# Mutating a nanobody against an Alkalibacterium ribonucleotide reductase

The target was ribonucleoside-diphosphate reductase alpha chain/ribonucleoside-triphosphate reductase from Alkalibacterium, possibly a single domain of it.

Target sequence: MTGVGFKATKKTLRNLTDIRTNTTLLHSEYKPVPVEKRLENTKVVKMENGYAKIYVGDSKEGWVESLAEYLNLLTKVENEDIHTIKISYNSVRPEGERLKTFGGTASGPAPLQEMFAGIDNVLKNKVDPYLDPIETDDKGYGSVRPVHILDIGNLIGANVVVGGKRIF

Starting nanobody, numbered sequentially along the chain: QVQLQESGGGLVQAGGSLRLSCAGSGRTFSKYDMAWFRQAPGKEREFVSSIFSDDGTTVYRDSVKGRFTIARDNAANAVYLQMNSLKPEDTAVYYCAATLEGETKSYWGQGTQVTVSS

Computed backbone of the complex, before any changes:
């Protein structure tokens, strides 16, 4: 069922009309856990104080899940009280670790970090501030336009979909 | 079984400073995300500041950035909130909260009153 999360993410992107653009994104310092403690699937913890933590799972499915959950935190009404999202990559195998297939080594979490930072930059008008900026309403919602959807899709394709096959 | 005790509140003139302390017992705080909340009369409890256990990252409510500083002392099993340049709108009961890394449930102290007079 690894393709189901990926397909839902592409559908979510095509239907984006209102997304919160004022949520703070934080990346935890990478402190890899022992192999036996690595999560395979992504875990999301929503805290009573308005924080959400995404613990990325060490698998292709886990990476796709982390993206889907990130977007759910920014789009679904039930998550309107979330003001900060912190992403931990500690379960993701470190760069250089030998992959189960011959001849490959792991990328580490950098491709995922770059993807999330890139998406955050798009939502905050940091990619091309002079070309069709997202306008955010008083409640923090902005309407993404085709150029923004393309930029986000390219970040996903470059870092999660294509890279995931190579990384695992 | 985390028990939290806040202290350091009181009456202070606008522009003044206070340091709040949150002492823990039962368990060490090193694996807990620690936060301060406040509640003024007739208002909802609101987030003030937090410090994360995994990497020490701090976050502040916009209205207190630059005035308040959260700090953790794992050796003392305590968390502090240094409050500078206090304003009357900072008047509230301040609560310490602890959440074990990876969990959703928070443990709360009983609160300490901060009153800022104009």
């Amino acid at each position: 069922m690894t393709g189901v999360g990926f397909k839902a993410t592409k559908k979510t992107l095509r239907n984006l009309t209102d997304i919160r653009t004022n949520t703070t994104l934080l990346h935890s310092e990478y402190k890899p856990v022992p192999v036996e403690k690595r999560l395979e699937n992504t875990k999301v913890v929503k805290m009573e104080n308005g924080y959400a933590k995404i613990y990325v799972g060490d698998s292709k499915e886990g990476w796709v899940e982390s993206l889907a959950e990130y977007l759910n935190l920014l789009t679904k009404v039930e998550n309107e009280d979330i003001h900060t999202i912190k992403i931990s990559y500690n379960s993701v195998r470190p760069e250089g670790e030998r992959l189960k297939t011959f001849g490959g080594t792991a990328s580490g979490p950098a491709p995922l970090q770059e993807m999330f930072a890139g998406i955050d930059n798009v939502l905050k008008n940091k990619v091309d501030p002079y070309l069709d900026p997202i306008e955010t309403d008083d409640k923090g919602y902005g309407s993404v336009r085709p150029v923004h959807i393309l930029d986000i899709g390219n970040l996903i394709g470059a870092n999660v979909v294509v890279g995931g096959k190579r990384i695992f | 079984q985390v028990q939290l005790q806040e202290s350091g509140g009181g009456l202070v003139q606008a522009g003044g400073s206070l340091r709040l302390s949150c002492a823990g017992s039962g368990r060490t705080f090193s694996k807990y995300d620690m936060a301060w909340f406040r509640q003024a009369p007739g208002k909802e409890r609101e987030f003030v500041s937090s410090i994360f256990s995994d990497d020490g990252t701090t976050v502040y409510r916009d209205s207190v950035k630059g005035r308040f500083t959260i700090a953790r002392d794992n050796a003392a099993n305590a968390v502090y909130l240094q409050m500078n340049s206090l304003k009357p709108e900072d008047t509230a009961v301040y609560y310490c909260a602890a959440t074990l890394e990876g969990e959703t449930k928070s443990y709360w102290g009983q609160g300490t009153q901060v009153t800022v007079s104009s």

All structures and binding effects described here are computed predictions, not experimental measurements.

## F to P at position 52 and T to P at position 104

The first mutant combined F to P at position 52, in CDR2, with T to P at position 104, in CDR3, and was expected to enhance affinity. F52 had rested against target L26, Y51, K53 and K86, whereas proline reached only Y51. T104 had merely grazed the target, but P104 formed a backbone-to-backbone hydrogen bond with target E48.

Binder W108 also gained a hydrogen bond to that glutamate, and binder T99 settled against target N49, while binder D33 lost its salt bridge to target K53. Proline may have stiffened CDR3 in a useful shape, though neither mutation was tested alone. This mutant became the parent sequence.

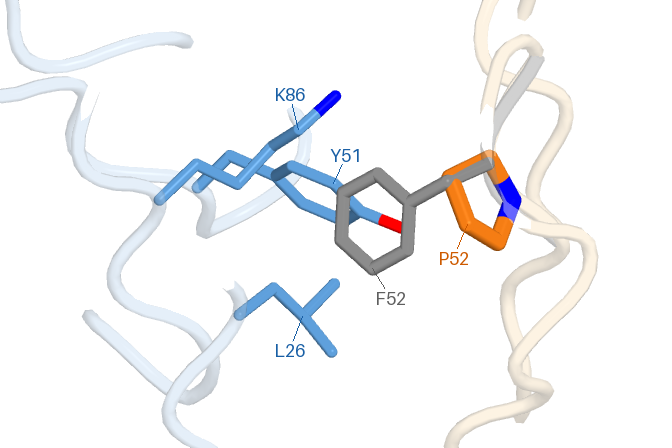
F to P at position 52, with the old binder overlaid on the new pose, showing the old side chain in gray, the new one in orange and target L26, Y51 and K86 in blue. The close-ups each come from a single predicted structure, whose polar contacts are dashed; the text counts only contacts that most of the models share.

## E to D at position 101

With E to D at position 101, in CDR3, the modelled interaction got much stronger. Both acids lay against target K53 and formed salt bridges with target K53 and K86. Elsewhere, binder W108 gained packing against target E48, and binder D54 lost its bridge to target K86.

These contacts hardly explain so large a gain. Aspartate is one methylene shorter and may have held its charge between the lysines with less flexibility to give up. The mutation was carried forward.

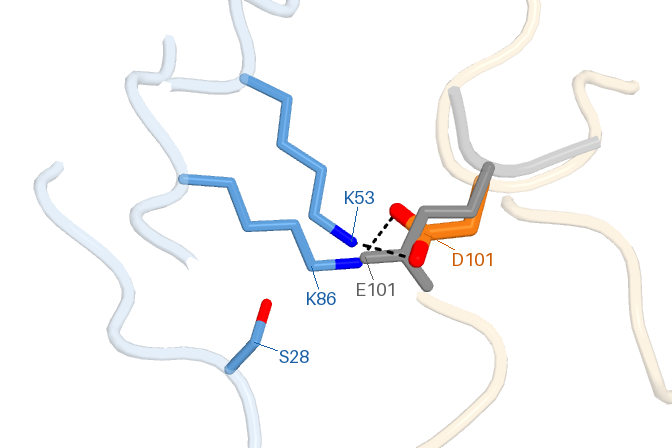
E to D at position 101, with target S28, K53 and K86.

## D to S at position 101

Changing D to S at position 101 was expected to reduce affinity sharply. Serine offered a hydrogen bond to target K53 in place of salt bridges to both lysines, and binder P104 lost its packing on target V45. Binder D54 regained its bridge to target K86, but a neutral hydroxyl at 101 was probably a poor match for two positive charges. The parent sequence kept D101.

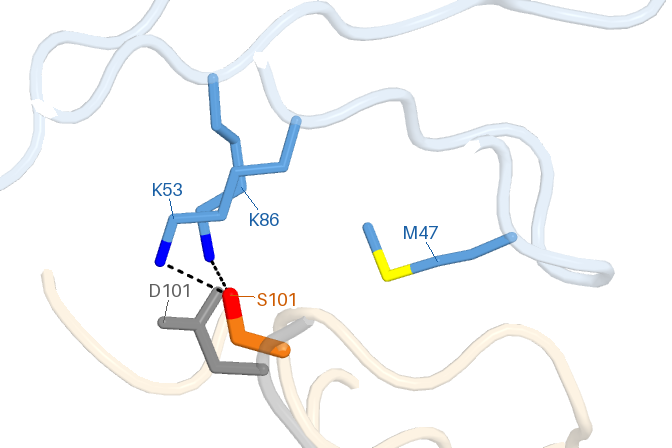
D to S at position 101, with target M47, K53 and K86.

## V to Y at position 59

The modelled interaction got weaker with V to Y at position 59, in CDR2. Valine had touched target T24, and tyrosine extended that contact to target L26. However, binder S50 lost both its hydrogen bond and its packing with target Y51, and binder D33 lost a salt bridge with target K86. The large ring seemed to gain surface at its neighbours' expense, and V59 stayed.

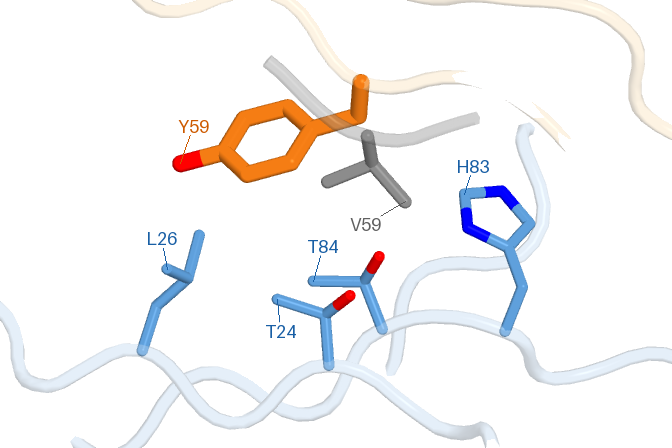
V to Y at position 59, with target T24, L26, H83 and T84.

## D to W at position 101

A mutant carrying D to W at position 101 was expected to have far lower affinity. It could not be placed reliably on the target, so its contacts were unknown. Tryptophan removed the charge that had paired with target K53 and K86 and added a bulky ring, either of which could have mattered. It was discarded.

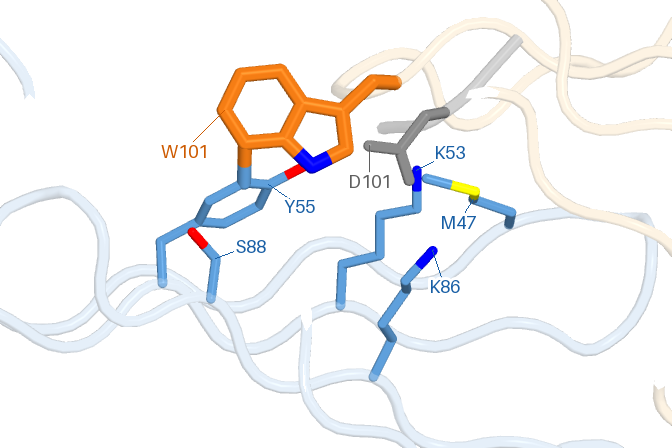
D to W at position 101, with target M47, K53, Y55, K86 and S88.

## S to N at position 106

S to N at position 106, in CDR3, weakened the modelled interaction. Asparagine preserved serine's packing and backbone hydrogen bond with target E48, and it added packing on target N49 and a hydrogen bond to that residue's backbone. Yet binder W108 lost its hold on target E48, and binder P104 came away from target V45. The larger side chain may have unsettled the residues on either side, and serine was retained.

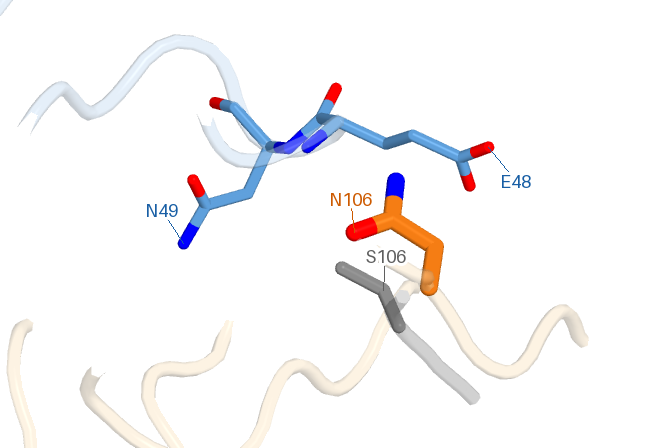
S to N at position 106, with target E48 and N49.

## G to S at position 102 and E to S at position 103

Together, G to S at position 102 and E to S at position 103 were expected to reduce affinity greatly. These CDR3 residues had only brushed the target around M47, and neither serine made a stable contact. The binder shifted, losing the backbone hydrogen bonds from its P104 and S106 to target E48, as well as the bond from its S50 to target Y51.

An altered loop shape was a plausible cause, although this mutant could not separate the two mutations. Neither was kept.

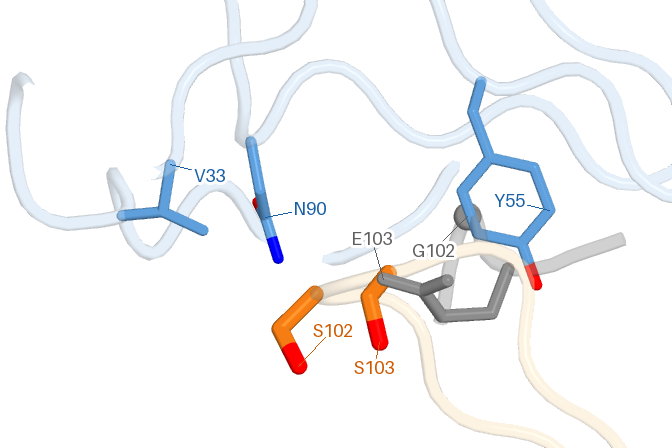
G to S at position 102 and E to S at position 103, with the old binder overlaid on the new pose and target V33, Y55 and N90 drawn.

## L to I at position 100

L to I at position 100, in CDR3, left the expected affinity essentially unchanged. Both side chains only skimmed target M47, which probably explained the tolerance for a similar hydrophobic residue. Contacts gained elsewhere, including a salt bridge from binder D54 to target K86, brought no clear benefit. The parent sequence kept leucine.

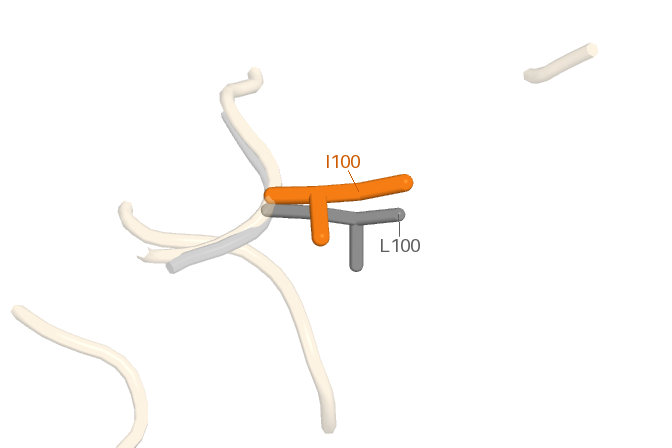
L to I at position 100, with no target residue close enough to be drawn.

## T to D at position 99

After T to D at position 99, in CDR3, the modelled interaction was much weaker. Threonine had both packed against target N49 and hydrogen-bonded to it, whereas the mutant had no dependable binding orientation. Aspartate lacks threonine's methyl and hydroxyl groups, and its charge may have been unwelcome near target E48. T99 remained.

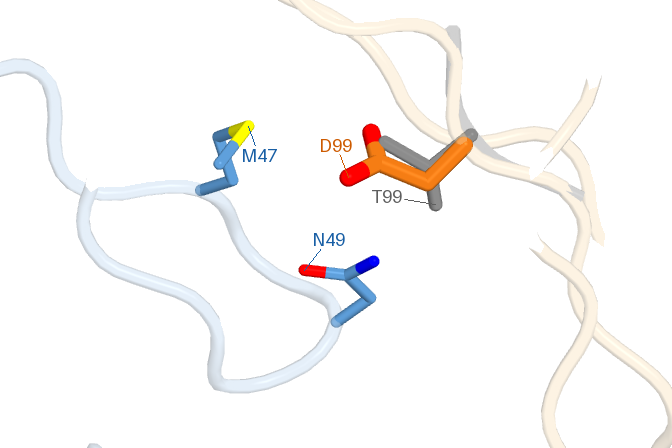
T to D at position 99, overlaid on the earlier design's pose, with target M47 and N49.

## G to S at position 102

On its own, G to S at position 102 was expected to reduce affinity. Glycine had sat lightly against target V45, M47 and Y55, but the mutant bound in a different orientation, with serine just reaching target V33 and N90. Glycine may have allowed a close approach or a backbone turn that serine could not.

The loss was smaller than in the double serine mutant, suggesting that replacing binder E103 had added to the damage there. Glycine was retained.

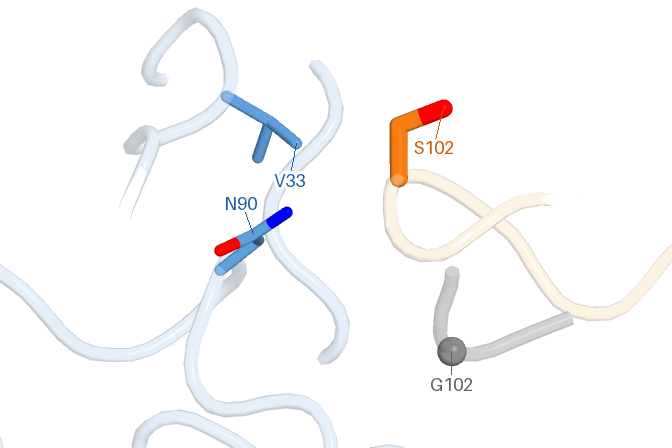
G to S at position 102, with the old binder overlaid on the new pose and target V33 and N90 drawn.

## S to F at position 106

S to F at position 106 made the modelled interaction far weaker. Serine had fitted against target E48, and with phenylalanine no convincing complex emerged. Taken with the asparagine mutant, this suggested little room for a larger side chain beside the target's E48–N49 loop. The parent sequence was unchanged.

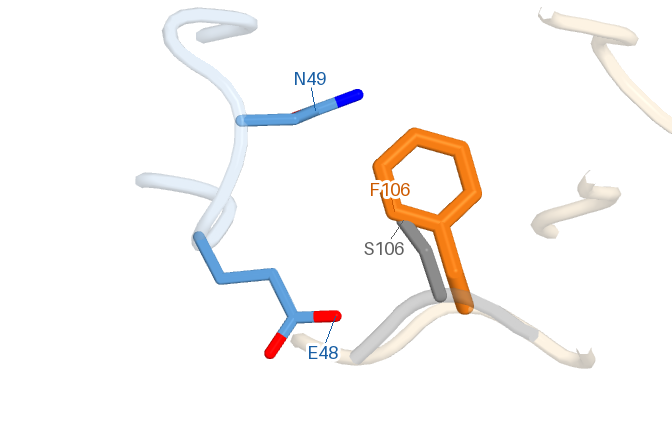
S to F at position 106, with target E48 and N49.

## D to E at position 101 and K to G at position 105

A large drop in affinity was expected from combining D to E at position 101 with K to G at position 105. In the parent sequence, D101 had bridged target K53 and K86, while K105 had made only glancing contact with target E48. The mutant's placement was uncertain.

Glutamate had already fared much worse than aspartate at 101, and glycine may also have loosened CDR3, but its share could not be determined. Both mutations were dropped.

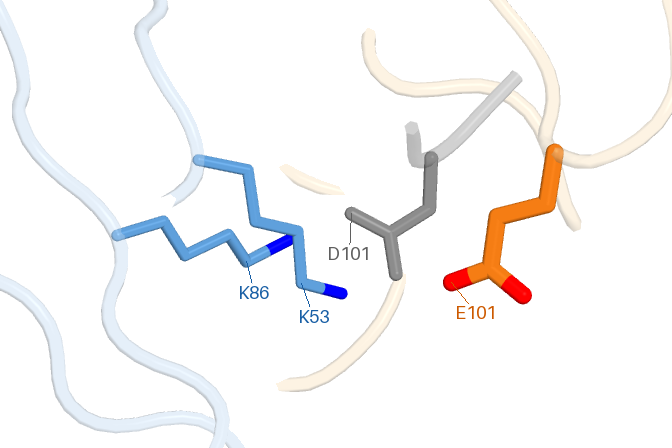
D to E at position 101, overlaid on the earlier design's pose, with target K53 and K86.

## G to I at position 102 and P to V at position 104

The modelled interaction got much weaker when G to I at position 102 was paired with P to V at position 104. G102 had lain lightly on the target, and P104 had packed on target V45 and bonded to the backbone of target E48. No trustworthy orientation was found for the mutant. Two branched side chains could have crowded or reshaped the loop, but neither could be blamed individually. The pair was not kept.

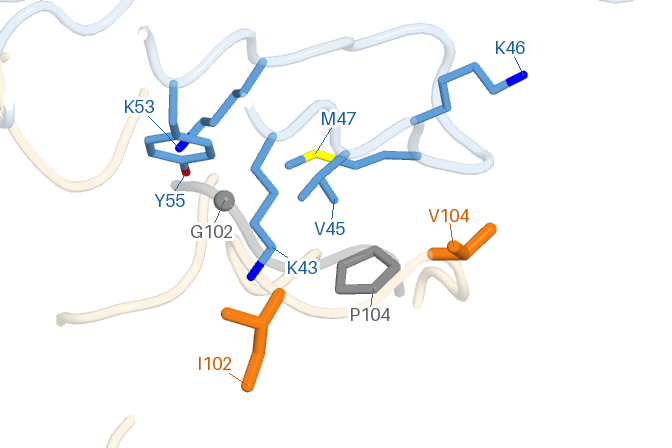
P to V at position 104 and G to I at position 102, with target K43, V45, K46, M47, K53 and Y55.

## D to N at position 33 and K to W at position 105

D to N at position 33, in CDR1, together with K to W at position 105, was expected to reduce affinity severely. The first removed a charge that had paired with target K86, and the second put a large ring where lysine had grazed target E48. With no reliable model of the complex, the contacts could not explain the loss or apportion it. The parent sequence stayed as it was.

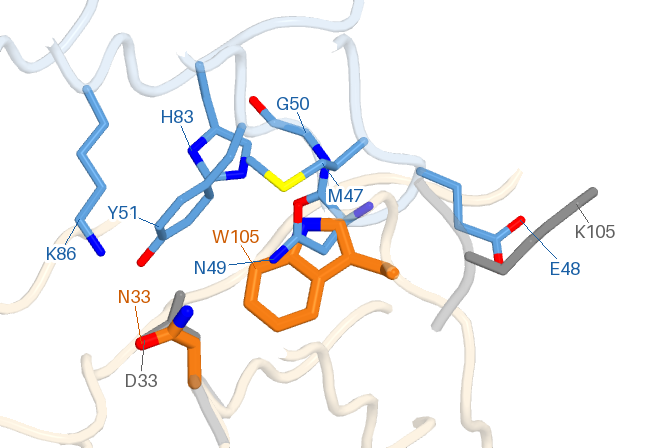
D to N at position 33 and K to W at position 105, overlaid on the earlier design's pose, with target M47, E48, N49, G50, Y51, H83 and K86.

## P to L at position 52

P to L at position 52 was expected to enhance affinity. By this stage proline had only a faint contact with target Y51, whereas leucine packed against it, probably because its longer hydrophobic side chain could reach the tyrosine. Binder D54 took over a salt bridge to target K86 from binder D33, and binder S106 lost some packing on target E48. This mutant became the parent sequence.

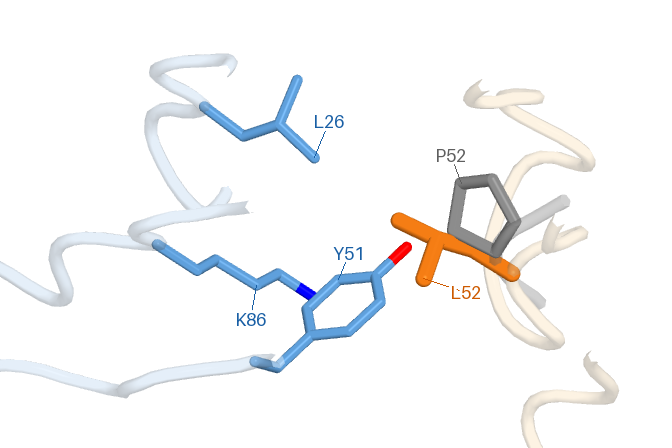
P to L at position 52, with target L26, Y51 and K86.

## V to D at position 59

With V to D at position 59, the modelled interaction weakened greatly. Aspartate kept valine's packing on target T24 and added hydrogen bonds to target T24 and T84, so the contacts alone did not explain the result. Those bonds may not have repaid the cost of stripping water from a carboxylate. Valine was retained.

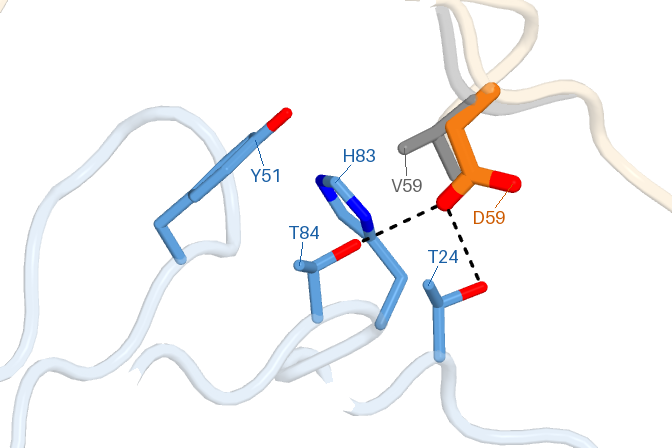
V to D at position 59, with target T24, Y51, H83 and T84.

## The best design and what the predictions favored

The best design carried F to L at position 52, E to D at position 101 and T to P at position 104. It was expected to bind much more strongly than the starting nanobody, and its interface was predicted with confidence.

Final sequence: QVQLQESGGGLVQAGGSLRLSCAGSGRTFSKYDMAWFRQAPGKEREFVSSILSDDGTTVYRDSVKGRFTIARDNAANAVYLQMNSLKPEDTAVYYCAATLDGEPKSYWGQGTQVTVSS

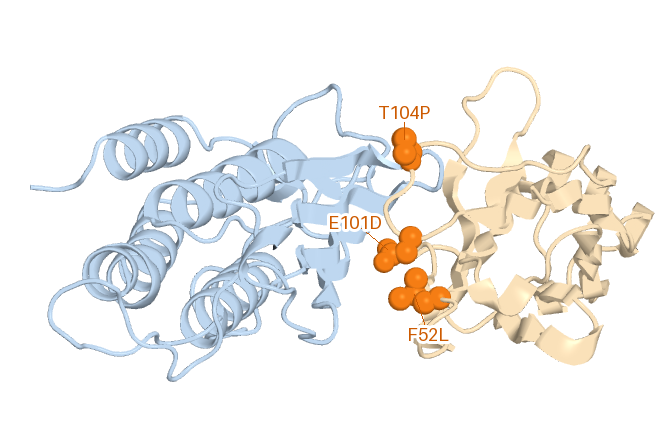
The final complex, with the target in pale blue, the binder in pale orange and side chains that differ from the start as orange spheres.

The predictions favored a short acid at binder position 101, paired with target K53 and K86, with binder D54 also bridging to K86. At the target's E48–N49 loop, they favored threonine at binder position 99 and a small serine at 106. Binder P104 and S106 made backbone hydrogen bonds there, supported by framework residues F37 and W108.

Against target Y51, leucine was preferred to proline at binder position 52, alongside the hydrogen bond from binder S50. A compact, nonpolar valine at binder position 59 suited target T24, while binder T57 and F47 covered target L26 and H83, respectively. Binder position 102 did best as glycine, and position 100 accepted leucine or isoleucine.

The models argued against losing the charge or lengthening the side chain at binder position 101, enlarging 102 or 106, placing aspartate at 59 or 99, and putting tyrosine at 59. Extra contacts at a mutated residue did not ensure higher predicted affinity, especially when its neighbours lost theirs.